# Replacements in a minibinder against a RinA family phage transcriptional activator

The target was a phage transcriptional activator of the RinA family from Bacillaceae, or possibly one domain of it.

Target sequence: MFFIDLDKQERKKMIKIIEKHLKNYNNYKVAAINIKKQIERLLPPQKMPEGTRRVTAVGNHEILENELTELEILMASIERAIAELSSIEKEFIQYRYFNSWSIEKSAMEIGYNDKALFTIRNQAMDKLIISLGGLVFTEFSKETEKIN

Starting binder sequence: MAEIKLSKEMLEKLEKLLEDKSPESRKKLIKKLKDFGIDLIRRAMAKGEEELIEVAIENFEAAASSPEGKVKLEAFKELYKAVKKEEKEEKKKQ

Predicted complex (target, then binder):
């Protein structure tokens, strides 16, 4: 049986997508909280004069609920994928991406040199490519196709 | 060499999802999806990390609220079954 390897460019692309999501994970949490507050503050169905835009409170509520659902799915997917990482890999993700520390500061706090940290990063990314690849890669392949 | 293939029924569903694309783009995207799915599954099984595939399926199922997501999930599960069958046949030959 032969293993089909990702080429270098596709691996780099996927890692960039994964890093983007990890770097924005806390922003997703804040956005979800804000959307929940907007849903709670929605007015009753609007009664508007004839000739104005007729966007009902029900329609706005549905749009916000869909956005919230998409964020919650993404956050949960990241959380499930991170749960499968080793302890040291989780620490690296926390410092490097969730705390937004530099590679140097992250290495210092963990007690590793840069070479060892790079190995940990690659090991974590290989696991995340698997656990997030089916969802994240497929969705972001569509975004690349949309430019055409 | 035996190649893993998606069923005719699954290919028709994927082609319907991509009907707004050119025929050539559809073929490329379907091949890319198949090859990527097989690669993920084989990597995880070779390392004894099949639980990562279970997480991937759970993430897919969470996203399967749309018809599009459901078709992609079916395709991935079909690939998973095919790779597991291939691995089982290889073990019998040892």
């Amino acid at each position: 049986m032969f293993f089909i390897d990702l080429d270098k460019q596709e691996r780099k692309k996927m890692i960039k997508i994964i890093e983007k999501h990890l770097k924005n994970y806390n922003n997703y949490k804040v956005a979800a909280i804000n959307i929940k507050k907007q849903i709670e503050r929605l007015l009753p169905p609007q009664k508007m004069p004839e000739g104005t835009r007729r966007v009902t409170a029900v329609g706005n509520h549905e749009i916000l609920e869909n956005e919230l659902t998409e964020l919650e799915i993404l956050m949960a997917s990241i959380e499930r994928a991170i749960a499968e990482l080793s302890s040291i890999e989780k620490e690296f993700i926390q410092y490097r991406y969730f705390n937004s520390w530099s590679i140097e500061k992250s290495a210092m706090e963990i007690g590793y040199n840069d070479k060892a940290l790079f190995t940990i990063r690659n090991q974590a990314m290989d696991k995340l490519i698997i656990s997030l690849g089916g969802l994240v890669f497929t969705e972001f392949s569509k975004e690349t196709e949309k430019i055409n | 060499m035996a190649e893993i293939k998606l069923s005719k029924e699954m290919l028709e569903k994927l082609e319907k999802l991509l009907e707004d694309k050119s025929p050539e783009s559809r073929k490329k995207l379907i091949k890319k999806l198949k090859d990527f799915g097989i690669d993920l599954i084989r990597r995880a099984m070779a390392k004894g990390e099949e639980e990562l595939i279970e997480v991937a399926i759970e993430n897919f199922e969470a996203a399967a609220s749309s018809p599009e997501g459901k078709v992609k999930l079916e395709a991935f599960k079909e690939l998973y079954k095919a790779v597991k069958k291939e691995e089982k046949e290889e073990k019998k030959k040892q």

All structures and binding effects described here were predicted by computation, and none was measured in a laboratory.

1. Arg42Ile + Asn59Glu, in binder helices 2 and 3, weakened the modelled interaction. Neither this candidate nor the starting design could be placed reliably on the target, so contacts offered no explanation. The starting design remained the parent.

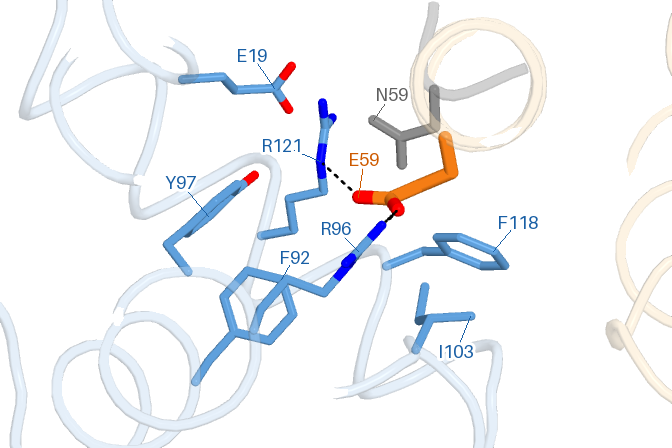
Asn59Glu, with the old binder laid onto the new pose, the old side chain gray, the new one orange, and target Glu19, Phe92, Arg96, Tyr97, Ile103, Phe118 and Arg121 blue. Dashes in these pictures mark polar contacts in a single prediction; the description keeps to bonds found in a majority of the models.

2. Lys32Arg + Leu52Ile was predicted to be neutral. Arg32, in helix 2, lay against target Phe140 and Thr144, and Ile52, in helix 3, against target Lys127, Ile130 and Ser131. The parent had no dependable contacts for comparison, and neither replacement was kept.

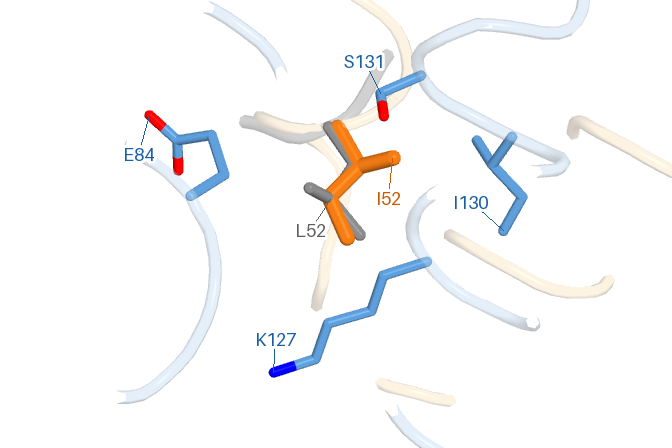
Leu52Ile with target Glu84, Lys127, Ile130 and Ser131.

3. Asp39Leu made the modelled interaction stronger. The binder now had a defined pose, in which Leu39 of helix 2 rested on target Phe3, Asp5 and Leu6. Leucine probably suited this largely nonpolar patch, where aspartate would have been poorly solvated and close to another negative charge. The candidate became the parent.

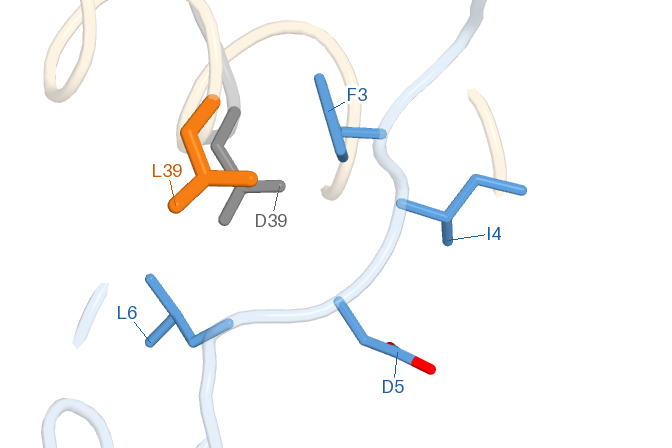
Asp39Leu with target Phe3, Ile4, Asp5 and Leu6.

4. Val55Glu + Phe60Met was predicted to be strongly deleterious. In the parent's helix 3, Val55 had fitted against target Arg80, Glu84 and Ser131, and Phe60 against target Gly134. The candidate had no reliable pose. A new carboxylate may have repelled Glu84, although the effects of the two replacements could not be separated.

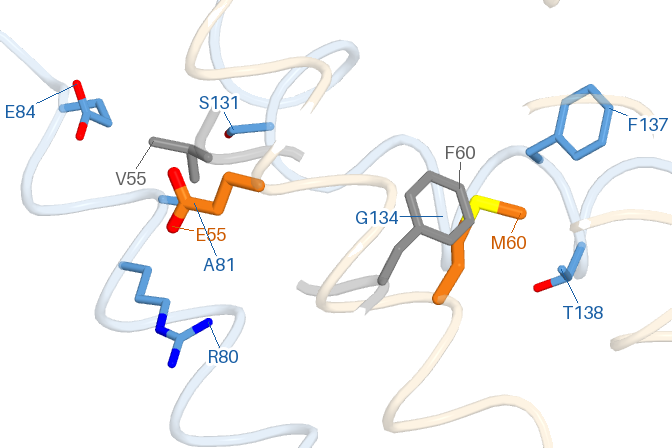
Val55Glu + Phe60Met with target Arg80, Ala81, Glu84, Ser131, Gly134, Phe137 and Thr138.

5. With Arg42Asn + Val55Asn, the modelled interaction became much weaker, and the binder's placement was uncertain. Arg42 had made no persistent contact with the target, so suspicion fell on the exchange of a packed valine for a polar residue.

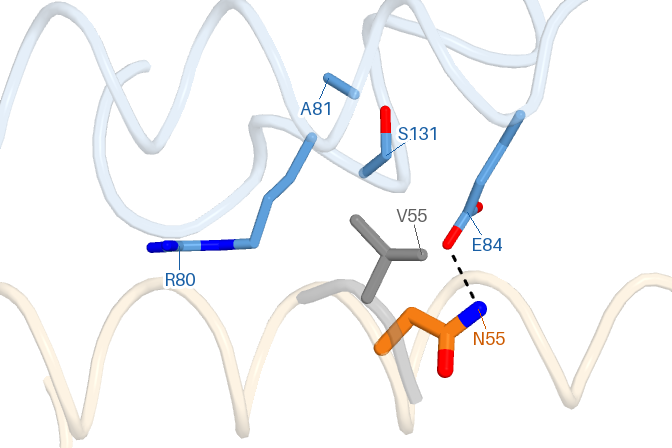
Val55Asn with target Arg80, Ala81, Glu84 and Ser131.

6. Val55Gln alone was predicted to be highly deleterious. The packing against target Arg80, Glu84 and Ser131 gave way to an undefined pose. Together with the glutamate and asparagine candidates, this suggested that the site preferred a compact nonpolar group. Charged residues can provide such a site through their methylene groups.

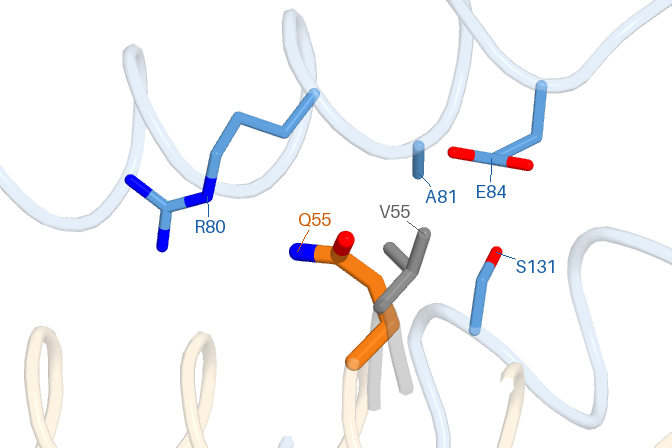
Val55Gln with target Arg80, Ala81, Glu84 and Ser131.

7. Leu39Met left the modelled interaction essentially unchanged. Methionine kept the contact with target Leu6 but not those with Phe3 and Asp5, which suggested that nonpolar character mattered more here than exact shape. Leucine was retained.

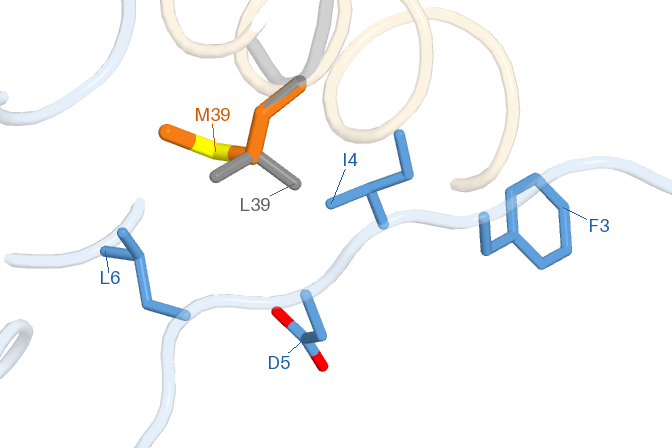
Leu39Met with target Phe3, Ile4, Asp5 and Leu6.

8. Glu49Thr, in a binder loop, greatly weakened the modelled interaction and left no trustworthy pose. Glu49 had only grazed target Lys127, too little contact to explain so large an effect. A lost electrostatic attraction or an altered loop conformation may have contributed.

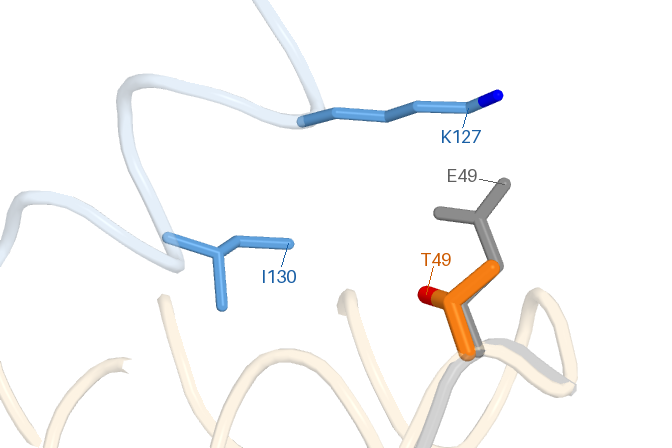
Glu49Thr with target Lys127 and Ile130.

9. Leu52Asp was predicted to be severely deleterious. Leucine had nestled against target Glu84, Lys127 and Ile130, whereas the aspartate candidate found no settled position. A short, charged side chain was probably a poor cover for Ile130, a reading consistent with the apparent tolerance of isoleucine in candidate 2.

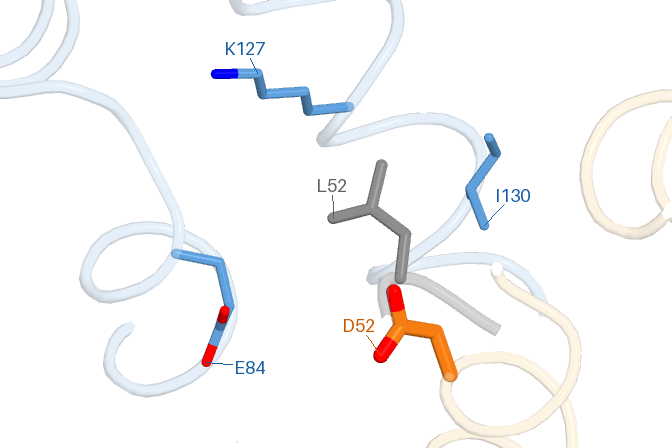
Leu52Asp with target Glu84, Lys127 and Ile130.

10. Leu40Asn + Ala56Asn made the modelled interaction much stronger. In helix 2, Asn40 preserved leucine's contacts with target Ile129 and Ile130 and added a hydrogen bond to the Ile129 backbone. In helix 3, Asn56 kept alanine's contact with target Ser131, reached Gly133, and hydrogen-bonded to the backbone of Gly133 and Gly134. Elsewhere, binder Lys32 gained a salt bridge to target Glu10, while binder Phe36 and Glu51 met target Leu6 and Glu84, respectively. The amides probably anchored both helices to accessible main-chain groups, though neither could be credited alone. This candidate became the parent.

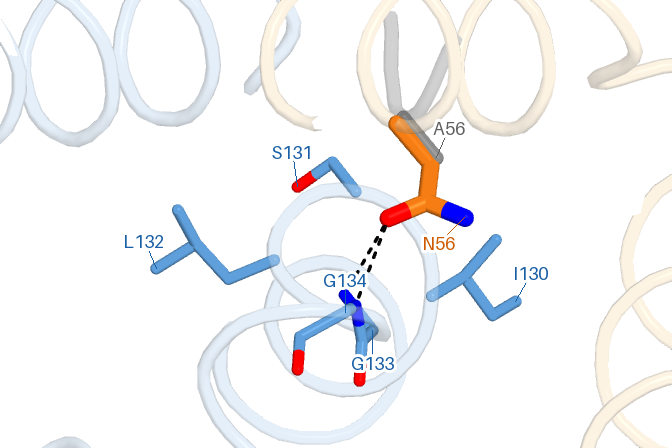
Ala56Asn with target Ile130, Ser131, Leu132, Gly133 and Gly134.

11. Glu51Lys + Phe60Leu, both in helix 3, was predicted to be beneficial. Glu51 had held a negative charge close to target Glu84, and lysine maintained the packing without that conflict. Leu60 only brushed target Gly134, on which phenylalanine had rested, and binder Leu52 lost a contact with target Ser131. Relief of repulsion was a plausible cause, but it was not tested separately. Both replacements passed into the new parent.

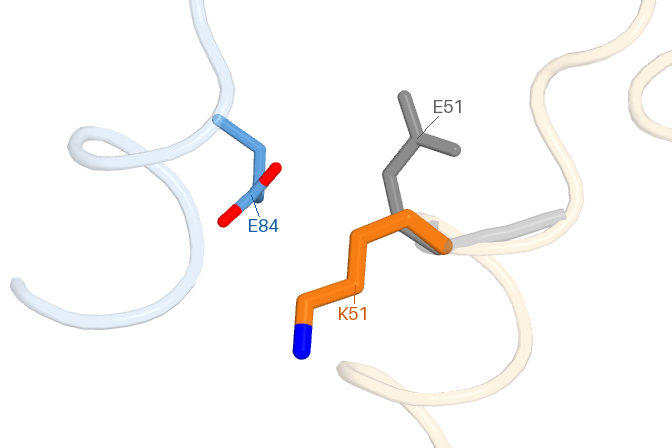
Glu51Lys with target Glu84.

12. Ser25Asn + Asn40Glu, in helix 2, gave a far weaker modelled interaction. Position 25 lost its marginal contact with target Glu145. Glu40 still lay on target Ile129 and Ile130 but lacked the backbone hydrogen bond, and binder Leu39 parted from target Ile4. Unlike an amide, a carboxylate cannot donate a hydrogen bond to a carbonyl, which may have accounted for much of the pair's effect.

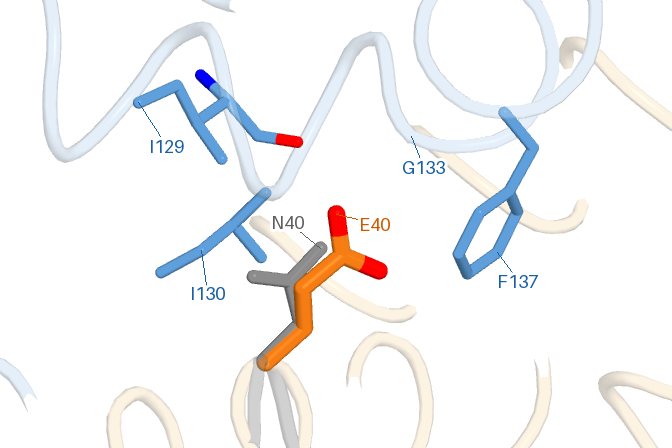
Asn40Glu with target Ile129, Ile130, Gly133 and Phe137.

13. For Arg43Ile + Val55Gln, the prediction was strongly deleterious, and no dependable pose emerged. Arg43, in helix 2, had made only glancing contact with target Asp5, Leu6 and Ile130, while Val55 had sat against target Arg80, Glu84 and Ser131. Candidate 6 suggested that Val55Gln could explain the result by itself, leaving the effect of Arg43Ile unknown.

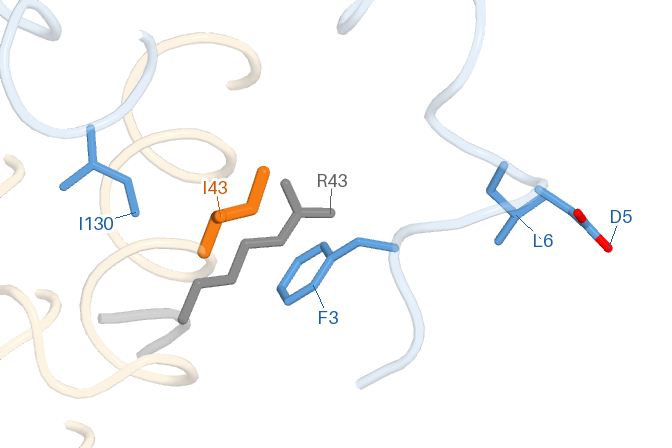
Arg43Ile with target Phe3, Asp5, Leu6 and Ile130.

14. Leu29Ala, in helix 2, sharply weakened the modelled interaction. Leucine had lightly touched target Phe137, Ser141 and Glu145, and alanine skimmed only Phe137. The pose shifted, separating binder Lys32, Phe36 and Leu39 from target Phe137, Leu6 and Ile4, respectively. Despite its slight direct contacts, Leu29 apparently helped to position the helix.

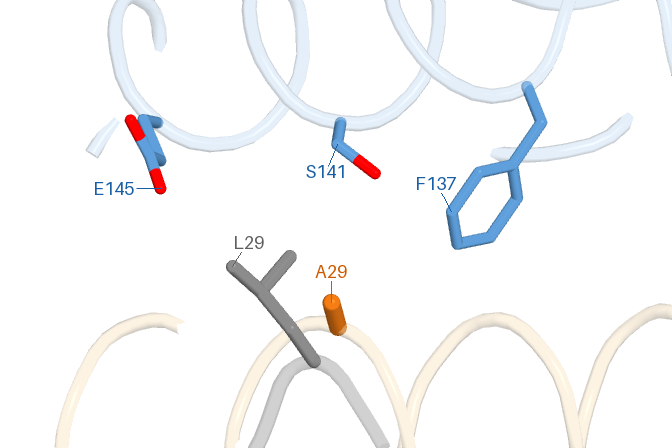
Leu29Ala with target Phe137, Ser141 and Glu145.

15. Leu29Ala + Phe36Ser was predicted to be very deleterious. Phe36 had occupied a hydrophobic patch formed by target Leu6, Met14, Ile129, Gly133 and Phe137. The candidate adopted a different pose, in which neither new residue steadily touched the target. Losing the ring was probably costly, but Leu29Ala alone had already carried a large penalty. The parent was kept.

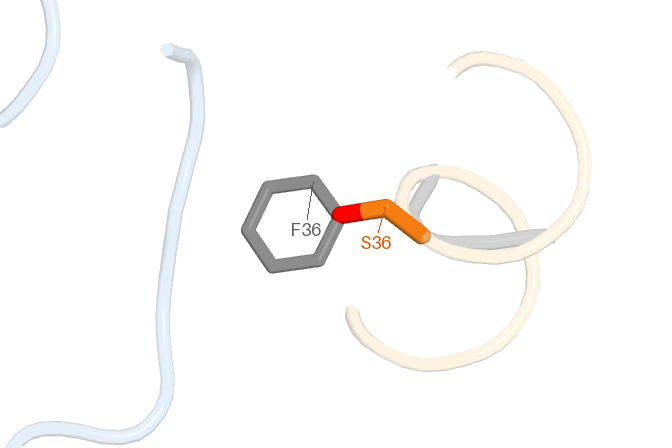
Phe36Ser, with the old binder laid onto the new pose and no target residue drawn.

The best design overall was candidate 11, which carried Asp39Leu + Leu40Asn + Glu51Lys + Ala56Asn + Phe60Leu. Its modelled interaction was far stronger than that of the starting design, and its interface was predicted with confidence.

Final binder sequence: MAEIKLSKEMLEKLEKLLEDKSPESRKKLIKKLKDFGILNIRRAMAKGEEKLIEVNIENLEAAASSPEGKVKLEAFKELYKAVKKEEKEEKKKQ

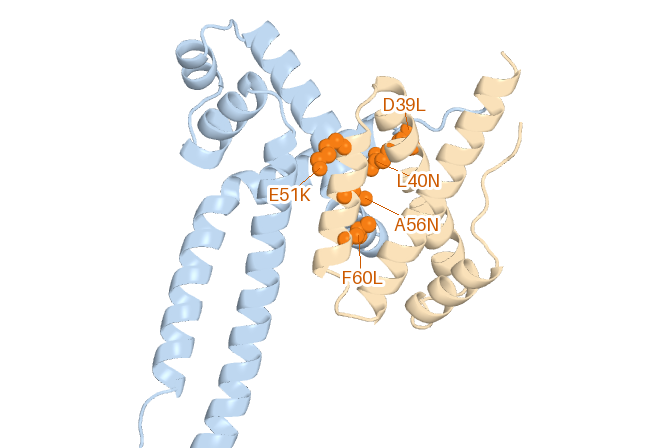
The whole final complex, with the target pale blue, the binder pale orange, and side chains that differ from the start as orange spheres.

The predictions favored a binder whose helices 2 and 3 covered the target segment from Ile129 to Phe137 and the surfaces beside it. Nonpolar packing came from Phe36 in the hydrophobic patch, leucine or methionine at 39 against target Leu6, an aliphatic residue at 52 against target Ile130, and valine at 55 beside target Arg80 and Glu84. Binder Leu29 appeared to support this arrangement.

Among polar residues, the predictions favored the asparagine pair at binder positions 40 and 56, both hydrogen-bonded to the target backbone. Lysine at 51, introduced together with Leu60, was preferred opposite target Glu84. The final model also had a salt bridge from binder Lys21 to target Glu145, and hydrogen bonds from binder Asn59 to target Ser77, Arg80 and the Ser131 backbone, and from binder Lys72 to target Thr138.

The predictions disfavored aspartate at binder positions 39 or 52, polar residues at 55, alanine at 29 and threonine at 49. On the weaker evidence of paired replacements, they also argued against glutamate at 40 or 51 and serine at 36.